# Antibody recognition of a DUF1871 domain-containing protein

The target is a DUF1871 domain-containing protein from Bacillota: MIKMDVRKIINQWDPYSLFPYAPENEYETEIKKIESFVSRNNVKTDLSEFIESIFDFEDISEDKKTLDDIVEKILLV

The starting Fv, with heavy (HC) and light (LC) chains each numbered sequentially: VH: EVQLVESGGGLVQPGGSLRLSCAASGFTSTRRHIHWVRQAPGKGLEWVASILLKDGRSYYADSVKGRFTISADTSKNTAYLQMNSLRAEDTAVYYCARLRGRRFAYWGQGTLVTVSS VL: DIQMTQSPSSLSASVGDRVTITCRASQRVIDDYGLAWYQQKPGKAPKLLIYSASTLQSGVPSRFSGSRSGTDFTLTISSLQPEDFATYYCQQLDLSSGITFGQGTKVEIK

Computed backbone of the complex, before any changes:
Amino acid sequence: MIKMDVRKIINQWDPYSLFPYAPENEYETEIKKIESFVSRNNVKTDLSEFIESIFDFEDISEDKKTLDDIVEKILLV
Amino acid sequence: EVQLVESGGGLVQPGGSLRLSCAASGFTSTRRHIHWVRQAPGKGLEWVASILLKDGRSYYADSVKGRFTISADTSKNTAYLQMNSLRAEDTAVYYCARLRGRRFAYWGQGTLVTVSS
Amino acid sequence: DIQMTQSPSSLSASVGDRVTITCRASQRVIDDYGLAWYQQKPGKAPKLLIYSASTLQSGVPSRFSGSRSGTDFTLTISSLQPEDFATYYCQQLDLSSGITFGQGTKVEIK
């Protein structure tokens, strides 16, 4: 089983479609917020709501399955 | 309602210049790119240039580097494509487009650029 | 730099036929998230059909489907309708290689 870090997970997801143009640290602010959140709260639905609140989506275009996959990866389940 | 409207296309001689505009409405976030994608007559789609509205970072296909400049006016939610040193192979319909995730969910109607003697 | 090669470049088919279009990537694509299919009719902008390799865009008929096997990405129309005569493009957006489109497949009435 390979444990992925939050940076790799968020950069692979790339919800703003910034890569390959943006540098690898473009999501650093969001990554730090997520790391801080999961150190205090590992409830799946709480993390899902938190992620939705910190990204500036005009409309969440990813289906709920994609967000669920991202949350599960972060929680290392 | 989400809309992208291109303007500024026309007929120009080789070596000439033309400026295209892409007016976006129904979008509130500037942490996104506006993309230009072109299609030569009877040919497929080719990505041309992108600009991140928030800070103006811009990116170009090799085929247009040094000749085209993309810019933005964030107060108007508008991107511009300045095309210089135009060549016959630049003849195309130019679309502006935006990504949702990693797919082009939003396209304008296109504006035709014809480079001909 | 990932090249996308579509096959066939054109095909003729009848209403009701099953149509399959394949797009082959020149390199292994890491994930499905950057794979999309578009339909384009003459004089119109491309229209998104399928994204993330197999997810149907809202409002697109269920006769359209997408799949991936290795470097091959397939668009299938299970029962061709009159409004499906168009040109189809695949697209990839790789996080390290950028945005590329296939050269297109024109579907014509037989």
């Amino acid at each position: 089983m390979i444990k992925m870090d939050v940076r790799k997970i968020i950069n692979q997801w790339d919800p703003y479609s910034l890569f390959p143009y943006a540098p690898e640290n473009e999501y650093e602010t969001e990554i730090k917020k997520i790391e801080s959140f999961v150190s205090r709260n590992n409830v799946k639905t709480d993390l899902s709501e938190f992620i939705e609140s910190i990204f500036d989506f005009e409309d969440i275009s990813e289906d709920k399955k994609t967000l669920d996959d991202i949350v599960e990866k972060i929680l290392l389940v | 309602e989400v809309q992208l409207v291109e303007s500024g296309g026309g007929l120009v001689q080789p070596g000439g210049s033309l400026r295209l505009s892409c007016a976006a409405s129904g979008f509130t976030s500037t942490r996104r790119h506006i993309h230009w994608v072109r299609q030569a007559p009877g040919k497929g789609l080719e990505w041309v240039a992108s600009i991140l509205l928030k800070d103006g970072r811009s990116y170009y296909a090799d085929s247009v580097k040094g000749r085209f400049t993309i810019s933005a006016d964030t107060s108007k939610n508008t991107a511009y494509l300045q095309m210089n040193s135009l060549r016959a192979e630049d003849t195309a319909v130019y679309y502006c487009a935006r990504l949702r995730g990693r797919r082009f969910a939003y396209w304008g109607q296109g504006t035709l650029v014809t480079v001909s003697s | 730099d990932i090249q996308m090669t579509q096959s066939p470049s054109s095909l003729s088919a009848s209403v009701g036929d099953r149509v399959t279009i394949t797009c082959r990537a020149s390199q292994r694509v890491i994930d499905d998230y950057g794979l999309a299919w578009y339909q384009q009719k003459p004089g119109k902008a491309p229209k998104l059909l399928i994204y993330s390799a197999s997810t149907l865009q809202s409002g697109v008929p269920s006769r359209f489907s997408g799949s991936r096997s290795g470097t091959d990405f397939t668009l299938t129309i299970s029962s061709l309708q009159p409004e499906d005569f168009a040109t189809y493009y695949c697209q990839q957006l790789d996080l390290s290689s950028g945005i590329t489109f296939g050269q297109g497949t024109k579907v014509e009435i037989k």

All structures and effects on binding described here come from computation, not experiment.

## The aromatic loop and its acidic surroundings

The first variant is HC H33->L / HC Y59->F. The histidine rests on target L18, the tyrosine on target Y21. Predicted affinity increases, and both mutations are kept. HC L33 now reaches both target residues, while HC F59 stays against Y21. Less polar side chains probably suit this hydrophobic patch, though neither mutation is tested alone.

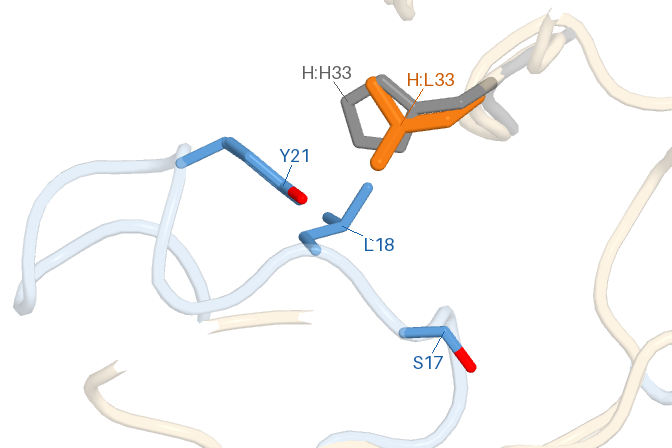
HC H33->L near target S17, L18 and Y21, with the old side chain gray, the new one orange and target residues blue. The close-ups each come from a single predicted structure, whose polar contacts are dashed; the description keeps to bonds found in a majority of the models.

In HC R100->K / LC Y33->R, the original arginine lies against target D59, hydrogen-bonds to its backbone and pairs with target E62; the tyrosine has no stable partner. The modelled interface improves, and both mutations carry forward. HC K100 forms a salt bridge with target D59, and LC R33 hydrogen-bonds to the backbone of target Q12 and W13. HC R102 also gains bonds to target D14 and F19, and LC I99 to target Y21. These polar links seem to outweigh some lost packing.

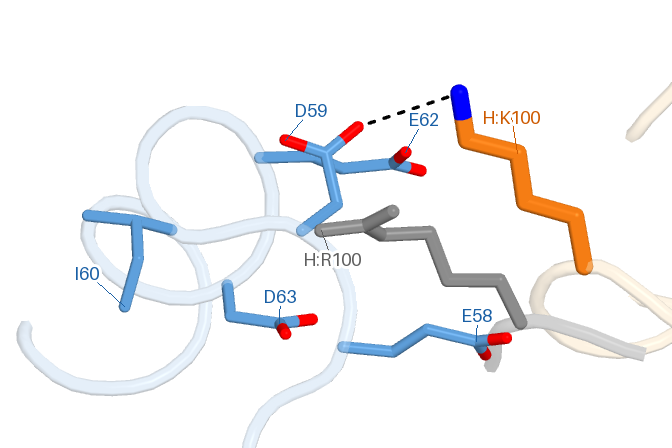
HC R100->K with target E58, D59, I60, E62 and D63.

HC T28->S / HC R31->K changes a threonine that grazes target E58 and an arginine that engages target Y16, E26 and E30. Predicted affinity decreases sharply against the best design so far, which stands. HC K31 retains target Y16 and E30 but loses both the salt bridge and the backbone hydrogen bond to E26. A single amine probably cannot span as many partners as a guanidinium group.

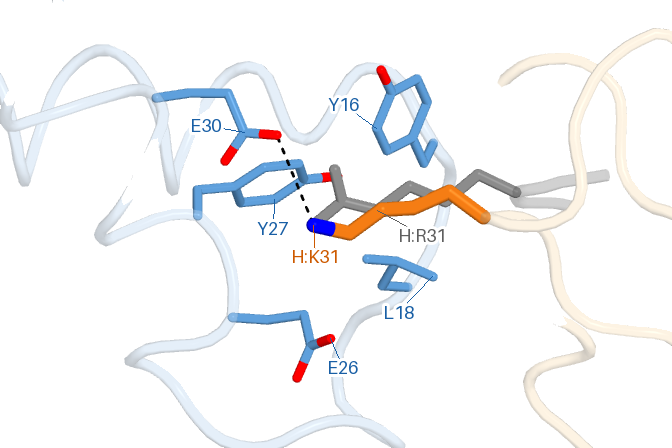
HC R31->K with target Y16, L18, E26, Y27 and E30.

HC R57->K / LC G98->R replaces an arginine paired with target E26 and a glycine at the edge of target P20 and Y21. The predicted effect is neutral, and the variant is not adopted. HC K57 settles on target P23, and HC D55 ends up near the like charge of target E26. New packing around target Y21, including that of LC R98, may offset the lost salt bridge.

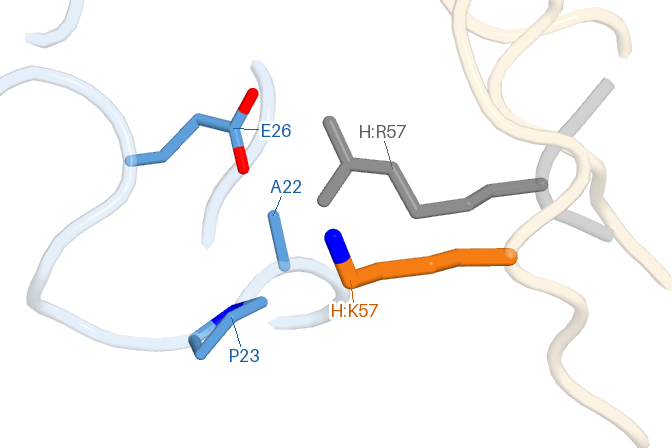
HC R57->K with target A22, P23 and E26.

In HC R103->F / LC G98->S, the same glycine changes along with an arginine that pairs with target E62. The predicted effect is strongly negative, so both are dropped. Neither new residue holds a contact, and the salt bridges from HC R32 and R98 to target E58 and from HC K100 to target D59 disappear. Removing one positive charge may unsettle this whole acidic stretch.

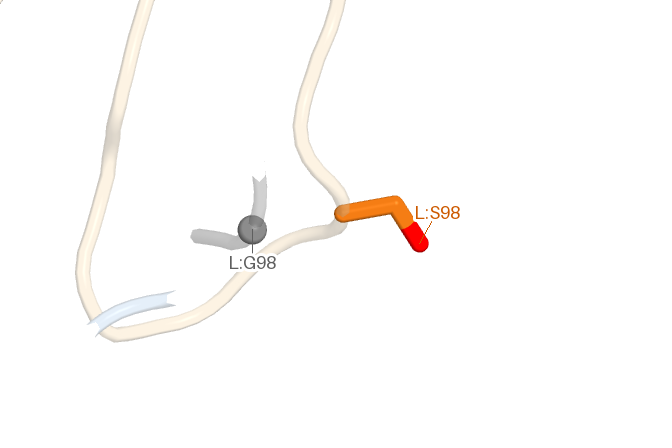
LC G98->S, with the old binder overlaid on the new pose and no target residue close enough to draw.

HC T28->M / HC F59->V alters the light contact with target E58 and the ring against target Y21. The modelled interface deteriorates, and the pair is set aside. HC M28 finds no partner, while HC V59 still meets target Y21. The pose shifts, breaking hydrogen bonds to target D56, perhaps because valine fills the ring's space poorly.

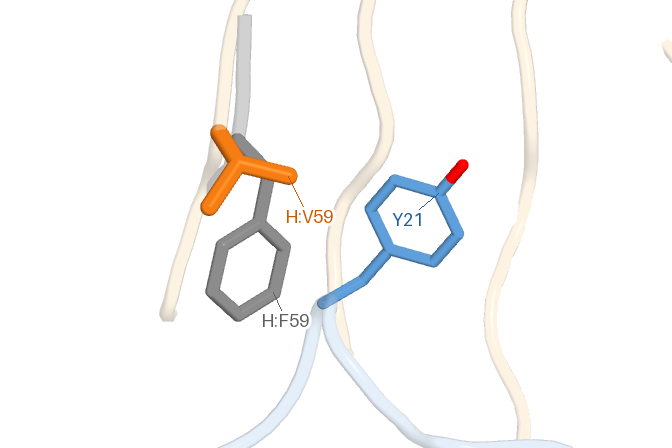
HC F59->V beside target Y21, with the old binder overlaid on the new pose.

## Around target E58 and the interface rim

HC R98->K / LC S96->Y involves an arginine salt-bridged to target E58 and a serine that brushes target P20. The pair is predicted to strengthen binding and joins the best design so far. The lysine keeps the bridge and the tyrosine remains marginal, so the contacts do not explain the gain.

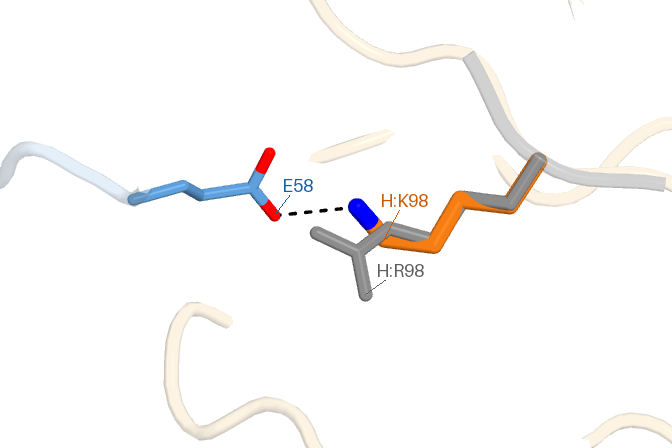
HC R98->K beside target E58.

HC S58->T / LC D32->N changes two residues without lasting target contacts. Predicted affinity is essentially unchanged, and neither mutation is retained. The replacements also stay clear of the target, which probably explains the tolerance.

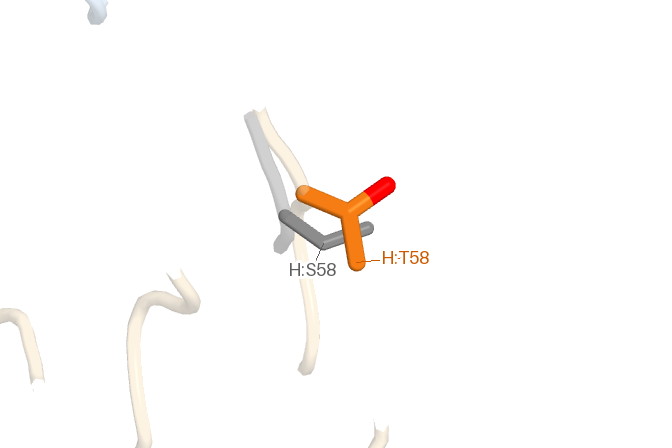
HC S58->T, with no target residue close enough to draw.

In HC R32->K / HC G101->L, the arginine lies against target Y16, pairs with E58 and bonds to the D56 backbone; the glycine's backbone bonds to target S17. The modelled interface deteriorates greatly, and the variant is discarded. Lysine preserves the arginine's contacts, but HC L101 loses its hydrogen bond, and HC R102 bonds to target S17 instead. The loop may need glycine's small size or flexibility, although a cost from lysine cannot be excluded.

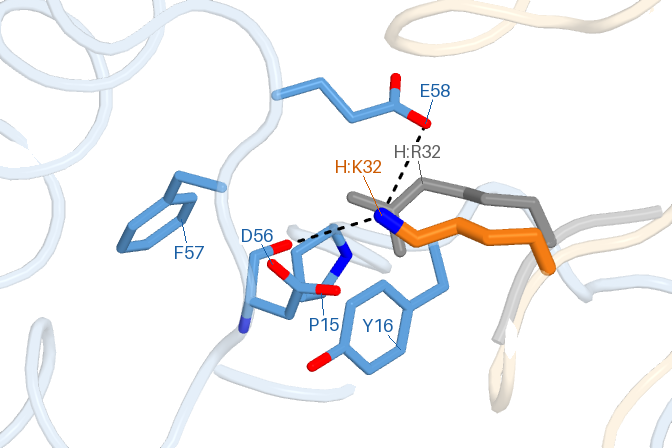
HC R32->K with target P15, Y16, D56, F57 and E58.

## The target segment from L18 to E26

HC L52->Y / LC D94->H replaces a leucine that skims target L18 and E26 and an aspartate that skims target F19 and P20. Predicted affinity decreases steeply, and neither is kept. HC Y52 fits against target L18, A22, P23 and E26 and hydrogen-bonds to E26. However, the pose moves, and HC R31 loses its packing on target Y16 and its bridge to E26. The tyrosine may gain contacts at the expense of more valuable ones.

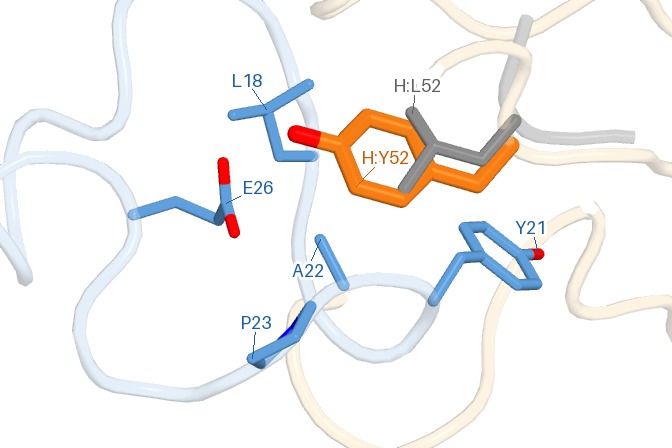
HC L52->Y with target L18, Y21, A22, P23 and E26, the old binder overlaid on the new pose.

HC F59->M / LC Y96->H exchanges the rings that lie on target Y21 and brush target P20, respectively. This is predicted to weaken binding greatly and is not adopted. HC M59 touches both target residues, and LC H96 stays peripheral. Farther off, HC S29 loses target D56, and HC R31 again gives up target Y16 and the E26 bridge, suggesting that local changes spread across the interface.

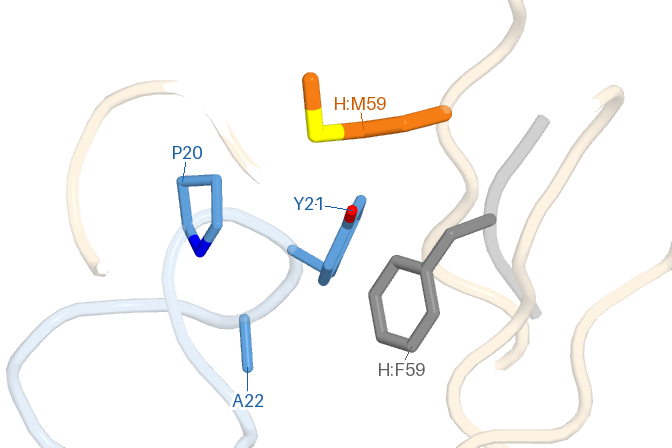
HC F59->M with target P20, Y21 and A22.

HC R57->Q / LC Y96->K revisits the arginine paired with target E26 and the tyrosine beside target P20. The predicted effect is negative, leaving the best design so far in place. HC Q57 rests on target P23, LC K96 remains marginal, and both salt bridges to target E58 vanish. Since HC R57's bridge is also absent in an earlier, neutral variant, the losses at E58 may matter more.

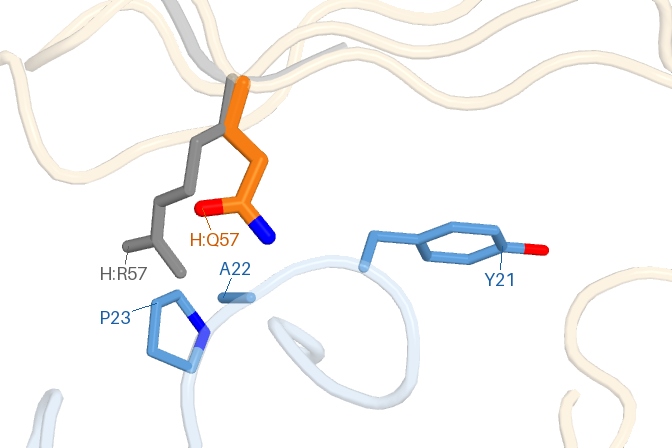
HC R57->Q with target Y21, A22 and P23, the old binder overlaid on the new pose.

With HC F59->L / LC Y96->W, the rings next to target Y21 and P20 change again. Predicted affinity decreases markedly, and the pair is dropped. Leucine maintains contact with target Y21 and tryptophan covers target F19 and P20, but the pose shifts and hydrogen bonds to target D56 break. Altered shapes here may pull the antibody out of register.

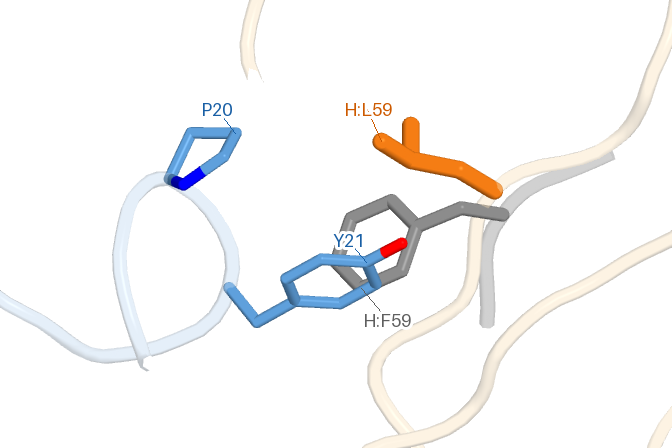
HC F59->L with target P20 and Y21, the old binder overlaid on the new pose.

## Target N11 to S17 and the acidic flank

HC L99->A / LC Y96->Q changes two glancing contacts, the leucine's with target S17 and E58 and the tyrosine's with target P20. The predicted effect is strongly negative, and neither carries forward. Both replacements remain marginal, yet HC K100 loses target D59 and HC R102 loses its bond to target F19. The original side chains may help position their neighbors.

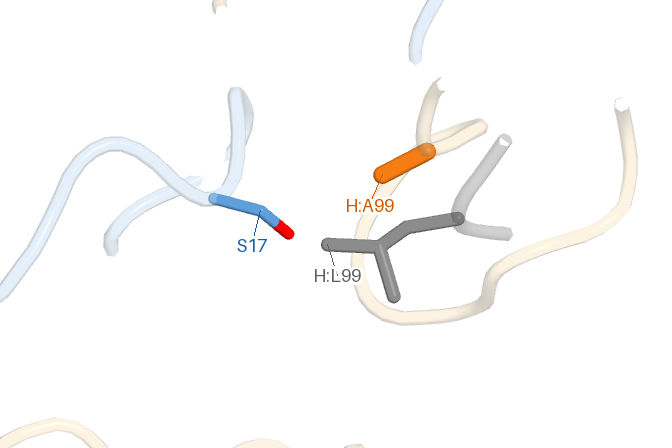
HC L99->A beside target S17.

HC R31->K / LC D94->H combines mutations at the arginine spanning target Y16, E26 and E30 and the aspartate near target F19 and P20. The modelled interface deteriorates severely, and the variant is set aside. HC K31 keeps only target Y16, while LC H94 makes little contact. The lost polar bonds are a plausible cause, though each mutation also appears in another strongly unfavorable pair.

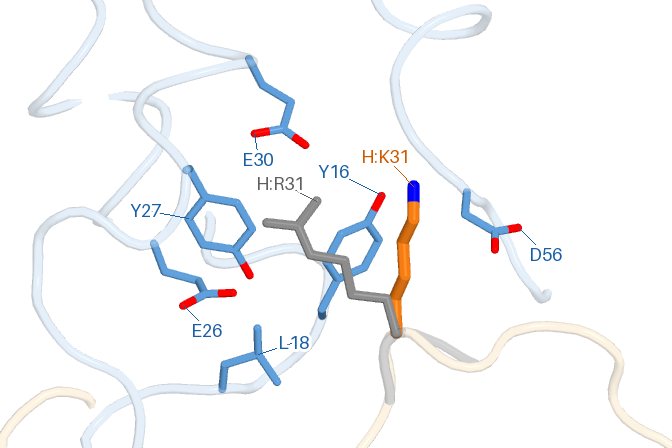
HC R31->K with target Y16, L18, E26, Y27, E30 and D56.

In LC R33->Y / LC L95->N, the arginine bonds to the backbone of target Q12 and W13, and the leucine nestles against target Q12, D14 and F19. The pair is predicted to weaken binding substantially and is discarded. LC Y33 has no stable contact; LC N95 touches target F19 and bonds to the N11 backbone. HC R102 trades target D14 and F19 for Q12, its partner in the starting design, suggesting that LC R33 helps organize this network.

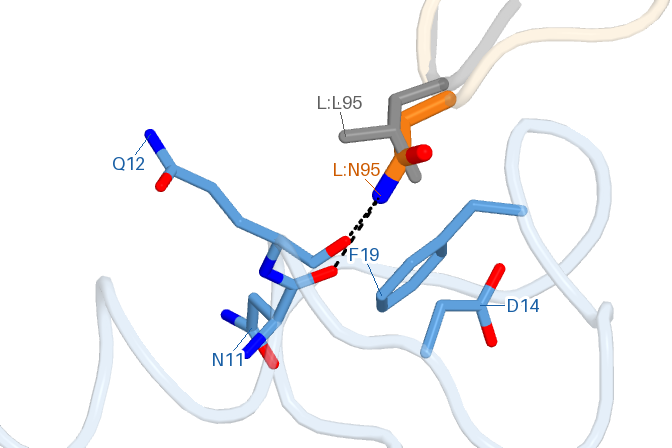
LC L95->N with target N11, Q12, D14 and F19.

HC F27->Y / HC R32->I replaces a phenylalanine now lacking a steady partner and the arginine that engages target Y16, D56 and E58. Predicted affinity decreases greatly, and neither is kept. Both new residues merely graze target D59, and HC S29 and R31 lose hydrogen bonds. The likely reason is that isoleucine supplies neither arginine's charge nor its side-chain donors.

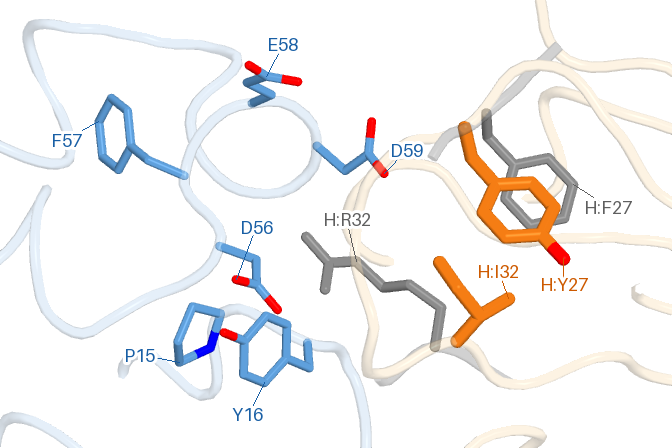
HC F27->Y / HC R32->I with target P15, Y16, D56, F57, E58 and D59.

## The whole interface

The best design overall carries HC H33->L / HC Y59->F / HC R98->K / HC R100->K / LC Y33->R / LC S96->Y. Its interface is modelled with confidence, and its predicted affinity is far above that of the start.

Its sequence: VH: EVQLVESGGGLVQPGGSLRLSCAASGFTSTRRLIHWVRQAPGKGLEWVASILLKDGRSFYADSVKGRFTISADTSKNTAYLQMNSLRAEDTAVYYCAKLKGRRFAYWGQGTLVTVSS VL: DIQMTQSPSSLSASVGDRVTITCRASQRVIDDRGLAWYQQKPGKAPKLLIYSASTLQSGVPSRFSGSRSGTDFTLTISSLQPEDFATYYCQQLDLYSGITFGQGTKVEIK

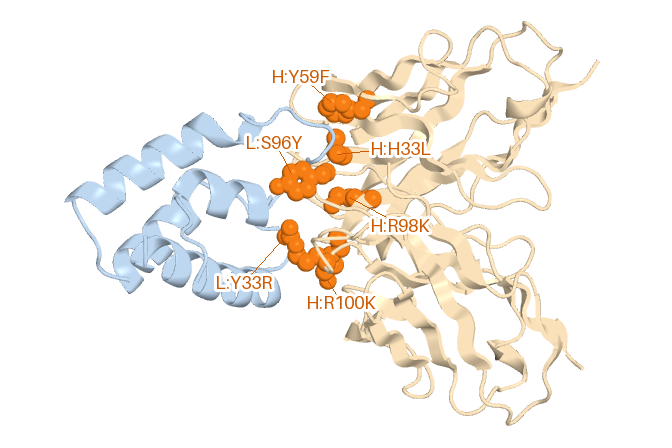
The final complex, with the target pale blue, the binder pale orange and side chains that differ from the start as orange spheres.

The predictions favor positive side chains facing the target's acids: HC R31 at target E26 and E30, HC R32 and K98 at E58, HC K100 at D59, HC R102 at D14 and HC R103 at E62. Lysine serves at HC 98 and 100, whereas HC 31 appears to need arginine. Hydrogen bonds from HC S29, HC G101 and LC R33 complete the polar network.

Around target L18, F19 and Y21, the models favor hydrophobic partners: leucine at HC 33 and LC 95, with HC W47, HC F59 and LC I99, and tyrosine at the rim at LC 96. They disfavor aliphatic replacements at HC 59, extra bulk at HC 52 or 101, a smaller residue at HC 99 and loss of charge at HC 32 or 103. Because the mutations come in pairs, these single-position preferences are inferences. Added local packing is not expected to help when it displaces the established salt bridges and hydrogen bonds.